Student: The site on this target, thioredoxin domain-containing protein 17 from Neoptera, mixes exposed aromatic rings and loop backbone with charges of both signs. How does a minibinder cover the oily parts without stranding the polar ones?

The target sequence is: MQCMCCSAAAKDENGESWCPYCVKAEPVIHDALKKAPDNSHFVHVDVGERAYWKDLNCPFRKDPNTHLIFLPTLLRWKQPQRLDGERCSNKDLVEMMFEDED

The starting binder, 89 residues long, is: SLVVSEEELEELFKKDPEAFRVFKKMKKDPEVMKRMVKVFNELLAAPKDYVDILRKYDLSIEGVDDFELQRVMMFMVNTAEKIVAALNQ

The two are predicted to dock like this:
């Protein structure tokens, strides 16, 4: 199982995370990872600064493996399952992403 | 096949005050509103394809920031999925 969460961990010029949905989702994903099977692989990808993300030519938006449109995005690598935006704060949905089921 | 008008889409947005606030800003641009209605109707036809559908259209407009736009787009996806799920019962 390979899952990736793309989010904004970087702080803006005011010293605060600029992605409110990412802040809300972080503890939900973290807790779900504690329950994930031992053979699970998880990668966190920081998309960087807000200006970088806002550019529609941003590599994360163009990459065919991710095609990001929302932050955060939790996806199964090279599989169709993904959770976008506020769905990453839904405990049941996030826990299902770390299960080995179709 | 279900097709939703701009007026019907607006009524749906009223159920989420924060998304509706942004919708009203976007309504000031008739071309963006035409694209929003088209997007929503494509989502109704194939809600599982929302990533590909949303990537095809530029809904950006001055005065609406990236997370405001995300709120609107995510509202449309969620609403279309709920409508389709209800119709399939």
């Amino acid at each position: 199982m390979q899952c990736m969460c793309c989010s904004a961990a970087a702080k803006d010029e005011n010293g605060e995370s600029w992605c409110p949905y990412c802040v809300k989702a972080e503890p939900v994903i973290h807790d779900a990872l504690k329950k994930a099977p031992d053979n699970s692989h998880f990668v966190h990808v920081d998309v960087g600064e807000r200006a970088y993300w806002k550019d529609l030519n941003c590599p994360f938006r163009k990459d065919p493996n991710t095609h990001l449109i929302f932050l955060p995005t939790l996806l199964r690598w090279k599989q169709p399952q993904r959770l976008d935006g506020e769905r990453c704060s839904n405990k049941d949905l996030v826990e299902m992403m770390f299960e080995d089921e179709d | 096949s279900l097709v939703v008008s701009e007026e019907e889409l607006e009524e749906l947005f009223k159920k989420d005050p924060e998304a509706f606030r942004v919708f009203k800003k976007m309504k000031k641009d008739p071309e963006v509103m035409k694209r929003m209605v088209k997007v929503f109707n494509e989502l109704l036809a194939a809600p599982k394809d929302y990533v590909d559908i949303l990537r095809k259209y530029d809904l950006s407009i001055e005065g609406v920031d990236d997370f405001e736009l995300q709120r609107v787009m995510m509202f449309m996806v969620n609403t279309a999925e709920k409508i389709v799920a209800a119709l399939n019962q």

Tutor: We can take it step by step, making each substitution on the running best and comparing the two. Every structure and outcome here is a prediction from a model, and none comes from an experiment.

Student: Does N78→H in the binder weaken binding?

Tutor: No, predicted binding looks unaffected. N78, on binder helix 5, hydrogen-bonds to target E86 and R87. Histidine keeps the bond to R87 and rests against it, but loses E86, which may be an even trade. The starting design stays.

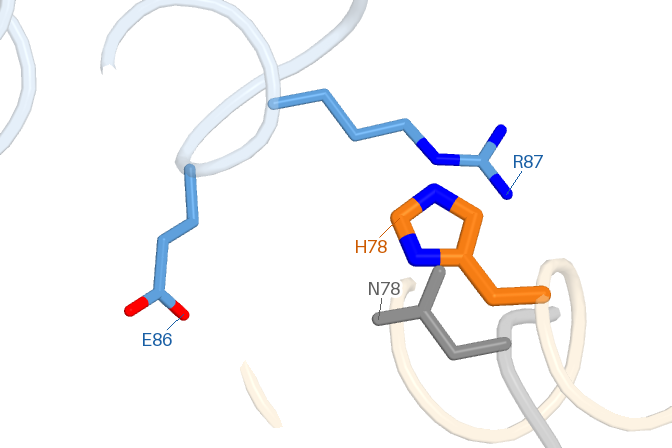
N78→H beside target E86 and R87, with the old side chain gray, the new one orange and target residues blue. Dashes in these pictures mark polar contacts in a single prediction; the text goes by what most predictions agree on, which may be fewer bonds.

Student: How does binding shift, if at all, with M73→E and M74→F?

Tutor: It doesn't shift appreciably in the model, so neither is kept. On helix 5, position 73 still touches target F70, and position 74 still meets target F70, E86 and R87. Quite different side chains find the same partners.

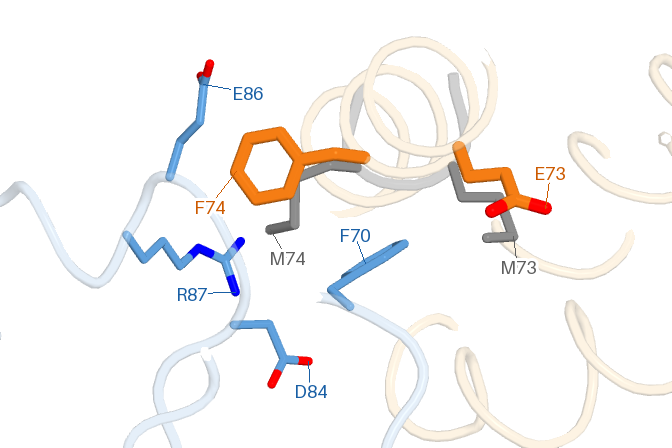
M73→E and M74→F near target F70, D84, E86 and R87.

Student: With F67→D and N78→K, is binding tightened or loosened?

Tutor: Greatly loosened, by the look of the prediction, with no reliable placement of the binder. F67, on helix 5, normally nestles among target W18, C19, P20, Y21, R50 and L71. A small, charged aspartate probably suits that largely nonpolar patch poorly, though lysine may also disturb the hydrogen bonds at position 78.

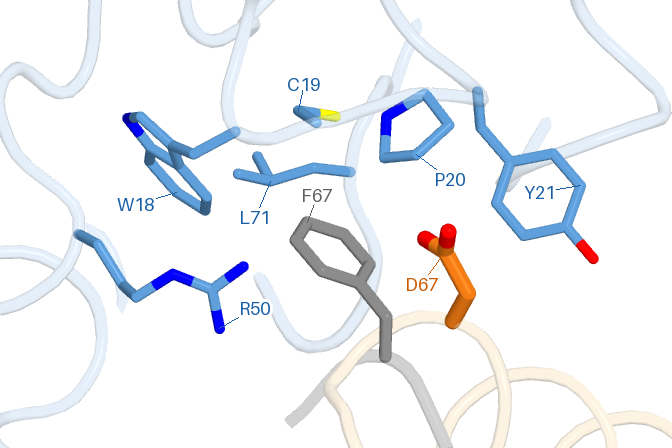
F67→D among target W18, C19, P20, Y21, R50 and L71.

Student: Can the variant with F67→H and E81→Q out-bind the running best?

Tutor: No, it is predicted to fall short, and its pose is uncertain. Histidine offers a smaller, more polar ring, while glutamine removes the charge that E81, on helix 5, pairs with target R87. Either could be responsible.

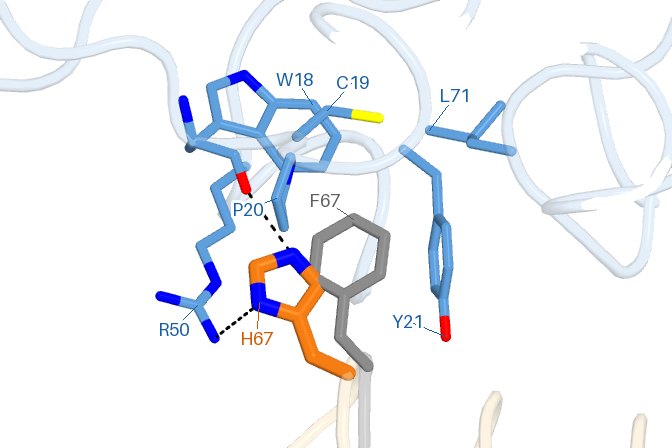
F67→H with target W18, C19, P20 and Y21.

Student: Do R55→F and Q70→R weaken binding?

Tutor: Yes, severely in the model, which finds no convincing complex. R55, on helix 4, lies against target H67 and I69. Q70, on helix 5, touches target Y21 and F70 and hydrogen-bonds to the backbone of target L71. Arginine may be too long for that arrangement, but the two effects can't be separated.

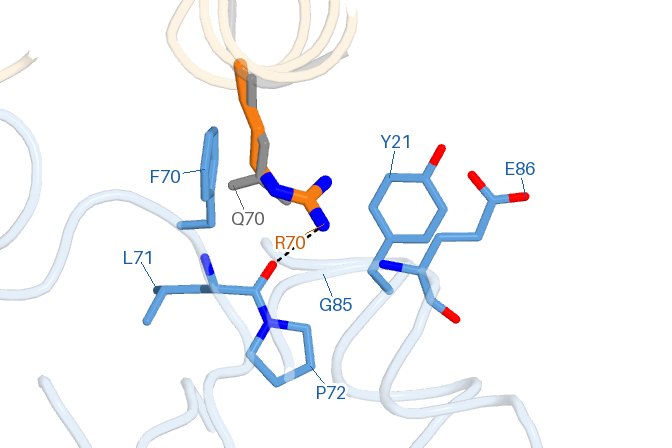
Q70→R near target Y21, F70 and L71.

Student: Could you tell me how binding shifts with D66→E?

Tutor: It shifts upward in the prediction, making this the running best. On helix 5, aspartate already forms a salt bridge with target R50 and touches target K54. Glutamate keeps both and also lies along R50, although binder F67 loses its contact there. The extra methylene probably lets one side chain supply both charge and packing.

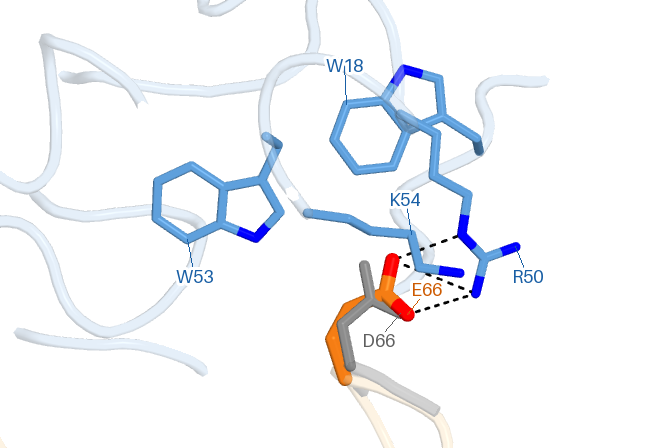
D66→E beside target W18, R50, W53 and K54.

Student: Does M73→Q tighten or loosen binding?

Tutor: Seemingly neither, as computed. Glutamine leans on target F70 as methionine does, and binder M74 picks up a contact with target E86. Position 73 appears to tolerate a polar tip, but the running best is unchanged.

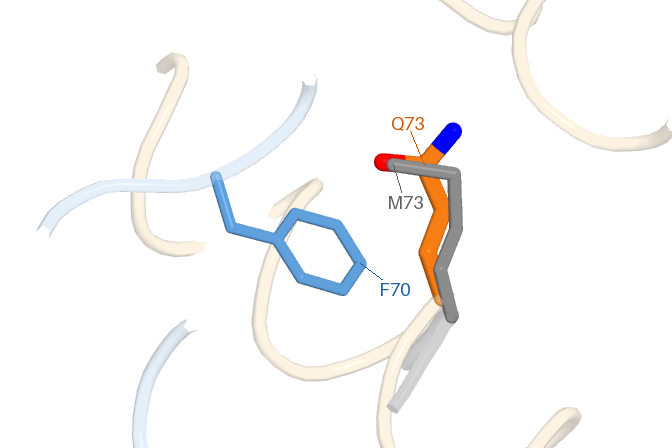
M73→Q next to target F70.

Student: Can V77→L out-bind the running best?

Tutor: No, the prediction is a tie. Valine, on helix 5, only grazes target R87, while the longer leucine settles against it. The added contact brings no evident benefit, so valine stays.

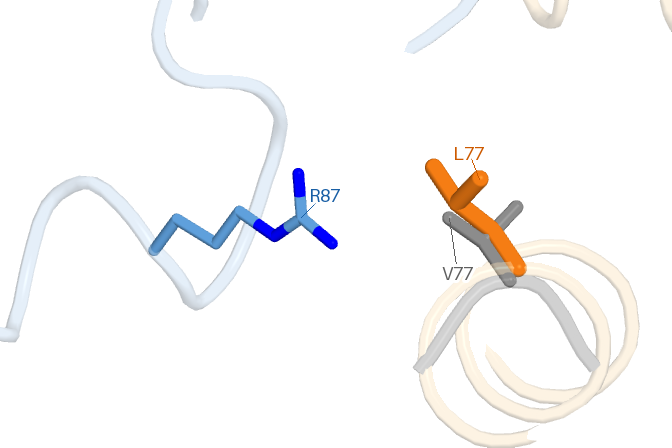
V77→L next to target R87.

Student: Does E81→G weaken binding?

Tutor: Yes, it is predicted to. The salt bridge to target R87 disappears, and glycine makes no lasting contact in its place. That suggests the charge pair matters, though glycine may also make the helix less stable.

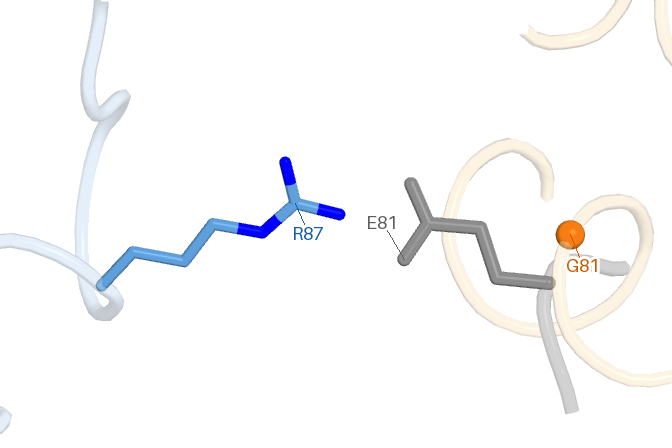
E81→G beside target R87.

Student: Which way does binding shift, if at all, with Q70→G and M74→E?

Tutor: Sharply downward in the model, leaving no trustworthy pose. Glycine has no side chain to reach the backbone of target L71. Glutamate puts a charge where methionine meets target F70 and R87, near the target's acidic D84 and E86. Both changes could plausibly hurt.

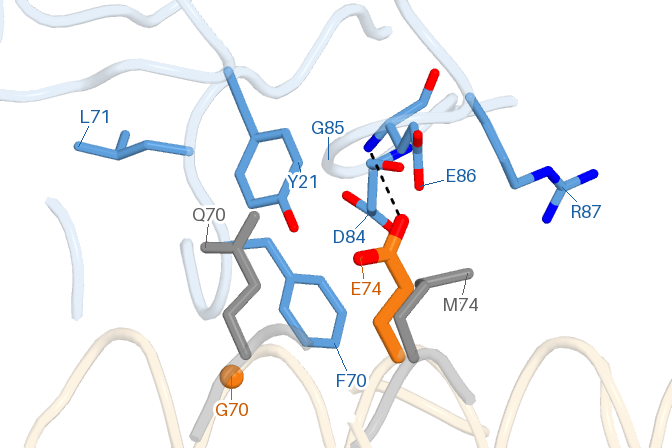
Q70→G and M74→E among target Y21, F70, L71, D84, E86 and R87.

Student: With R55→K and F67→H, is binding tightened or loosened?

Tutor: Much loosened, by prediction, and the binder has no dependable placement. Lysine keeps the positive charge near target H67 but changes its shape, and histidine again replaces the phenyl ring against target W18 through Y21. Suspicion falls on position 67, though this pair doesn't isolate it.

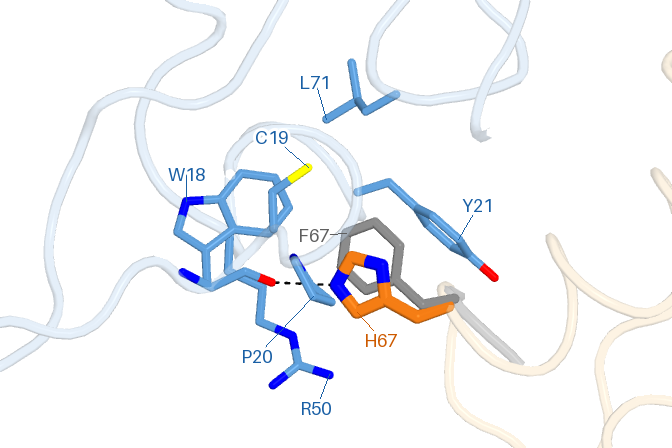
F67→H beside target W18, C19, P20, Y21, R50 and L71.

Student: Can M73→Q together with M74→Q out-bind the running best?

Tutor: Yes, in the model it can, and both join E66 in the running best. Q73 still touches target F70. Q74 gives up methionine's contact with target R87, lies against target F70, G85 and E86, and hydrogen-bonds to the backbone of target D84 and E86. Binder N78 also gains a bond to E86. Since M73→Q alone ties, the gain points to Q74, at least alongside Q73, probably because its amide satisfies backbone groups that methionine cannot.

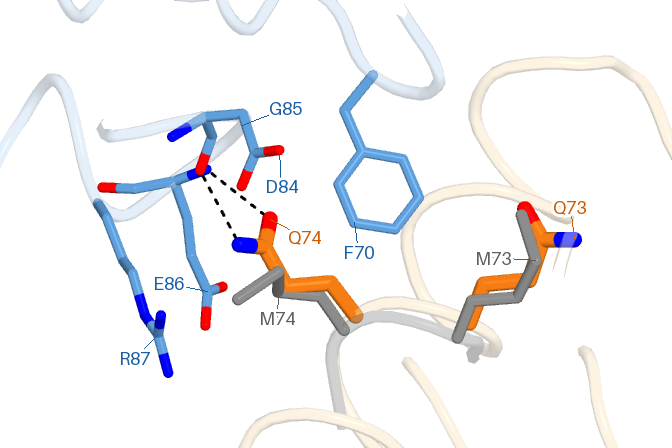
M73→Q and M74→Q with target F70, D84, G85, E86 and R87.

Student: Do R71→A and N78→H weaken binding?

Tutor: No, they strengthen predicted binding, and both are carried forward. H78 keeps asparagine's hydrogen bonds to target E86 and R87 and adds packing against both. Position 71, on helix 5, only brushes target Y21 before and after. Binder Q74 gains contact with Y21 but loses target G85 and its bond to target D84. N78→H alone ties on the starting design, so the gain may come from alanine, from histidine's new neighbours, or from the combination.

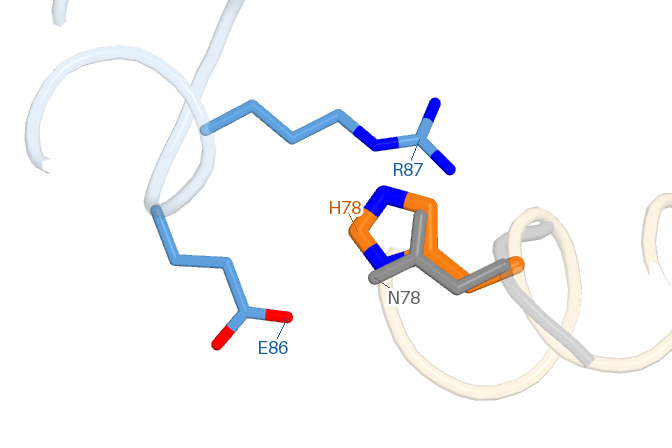
N78→H with target E86 and R87.

Student: How does binding shift, if at all, with Q70→L and H78→Y?

Tutor: Far downward, as computed, with no credible complex. Leucine cannot make glutamine's hydrogen bond to the backbone of target L71, and tyrosine may be too bulky for histidine's place against target E86 and R87. Their shares of the loss are unknown.

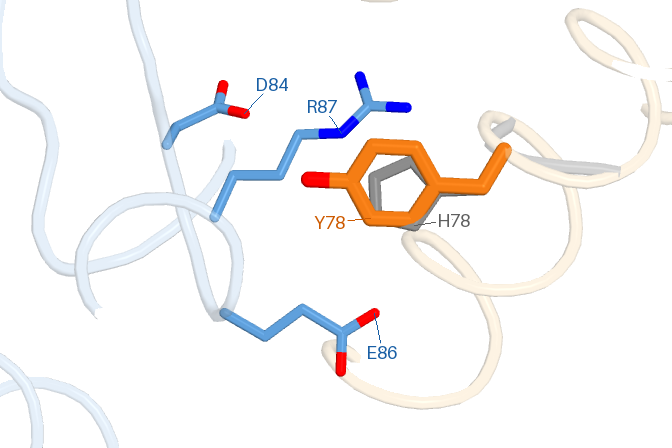
H78→Y, laid onto the earlier design's pose, near target D84, E86 and R87.

Student: With Y50→F, is binding tightened or loosened?

Tutor: Loosened, by the look of the model. On helix 4, either ring rests against target I69 and D84, but only tyrosine has a hydroxyl to hydrogen-bond to D84. Losing it is the likeliest cause, although binder R55 also comes near the like charge of target K62, and binder F67 loses touch with target L71.

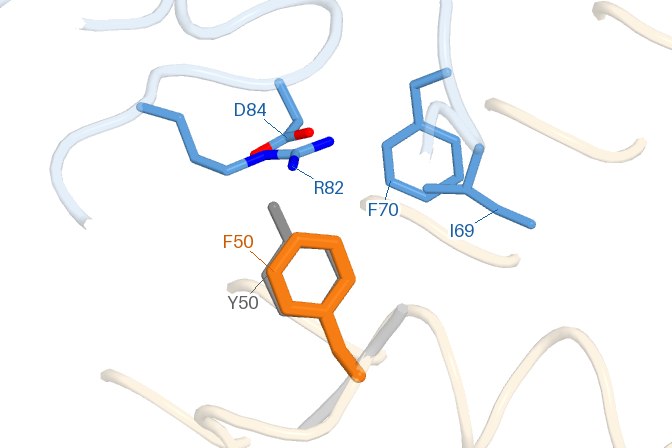
Y50→F beside target I69, F70, R82 and D84.

Student: Can Q70→V out-bind the running best?

Tutor: No, it is predicted to fall far short, with no settled pose. Here position 70 changes alone. Short, branched valine has no amide for the backbone of target L71, and probably fits less well against target Y21 and F70. Reach and hydrogen bonding both seem important, consistent with the losses in the pairs carrying arginine, glycine or leucine here.

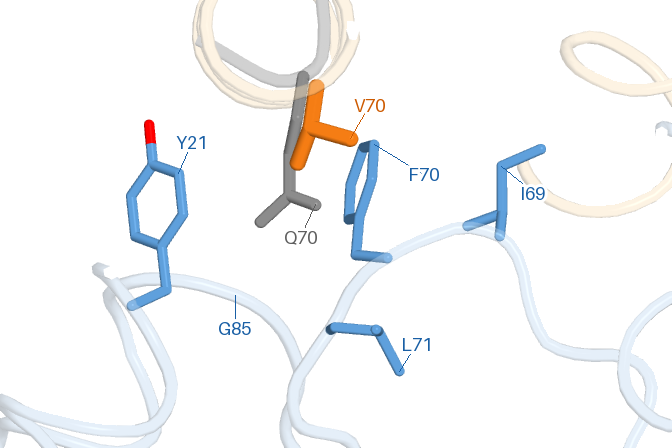
Q70→V, laid onto the earlier design's pose, near target Y21, F70 and L71.

Student: Do R55→W and Q74→V weaken binding?

Tutor: Yes, heavily in the prediction, and the binder can't be placed with confidence. In the running best, R55 hydrogen-bonds to the backbone of target R61, and Q74 to that of target E86. Valine's side chain cannot make such a bond and tryptophan has a very different shape, so either may contribute.

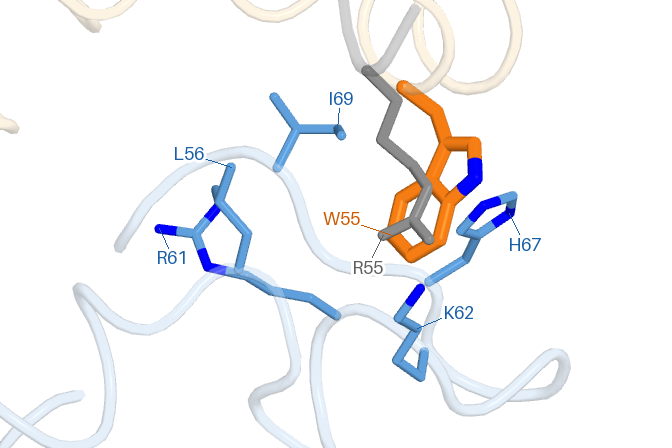
R55→W near target R61, K62, H67 and I69.

Student: Could you tell me how binding shifts with R55→E and E66→D?

Tutor: It shifts downward in the model. E55 touches and hydrogen-bonds to target H67, but the bond to the target R61 backbone goes, as does binder D52's bond to H67. D66 keeps the salt bridge to target R50 without the packing. That undoes an earlier gain, so E55 can't be assigned the whole loss.

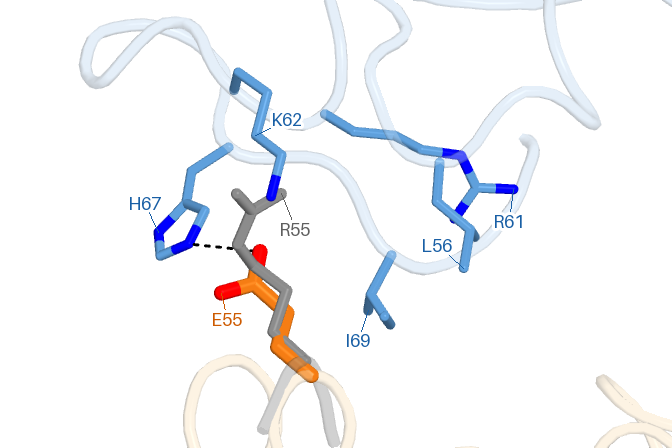
R55→E near target R61, K62, H67 and I69.

Student: Does F67→M tighten or loosen binding?

Tutor: It loosens predicted binding. Methionine still touches target W18, C19, P20 and Y21 but misses target R50 and L71. Binder E66 also loses target K54, and binder D52 its bond to target H67. A flexible, oily chain apparently fills this patch less well than a broad ring.

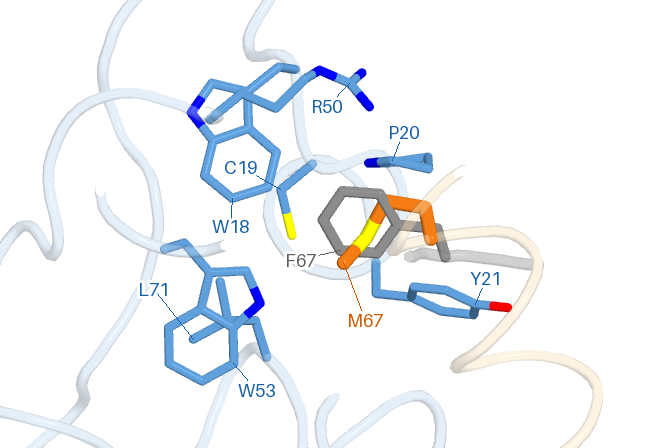
F67→M among target W18, C19, P20, Y21, R50 and L71.

Student: Which design comes out best overall?

Tutor: The one carrying D66→E, R71→A, M73→Q, M74→Q and N78→H. It is predicted to bind far better than the start, with a confidently modelled interface.

Its sequence is: SLVVSEEELEELFKKDPEAFRVFKKMKKDPEVMKRMVKVFNELLAAPKDYVDILRKYDLSIEGVDEFELQAVQQFMVHTAEKIVAALNQ

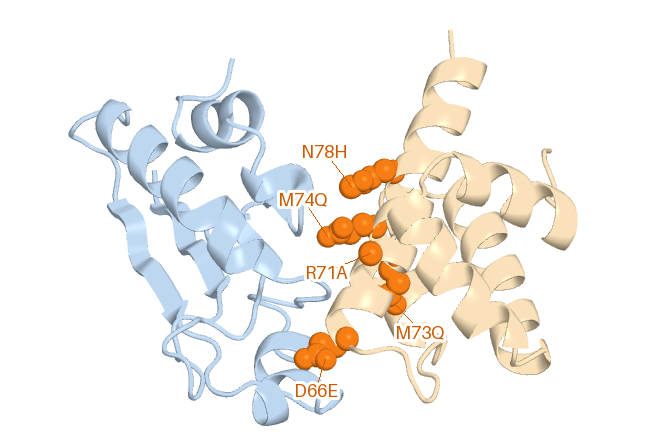
The whole final complex, with the target pale blue, the binder pale orange and side chains that differ from the start as orange spheres.

Student: So what does this target want from a binder?

Tutor: The predictions favor a nonpolar aromatic ring, F67, against target W18 through Y21, and glutamines at 70 and 74 that reach the backbone of target L71 and E86. They favor flanking glutamates, with E66 meeting target R50 and E81 meeting target R87, and on helix 4 the hydroxyl of Y50 for target D84. Binder R55, and H78 together with A71, belong in that picture too, though their support comes from paired substitutions. Positions 73 and 77 look tolerant of the changes tried.

The predictions argue against replacing Q70, trading the F67 ring for a polar or flexible side chain, or removing the Y50 hydroxyl or the E81 side chain. They favor covering the target's rings while giving the backbone and charges beside them a matching partner.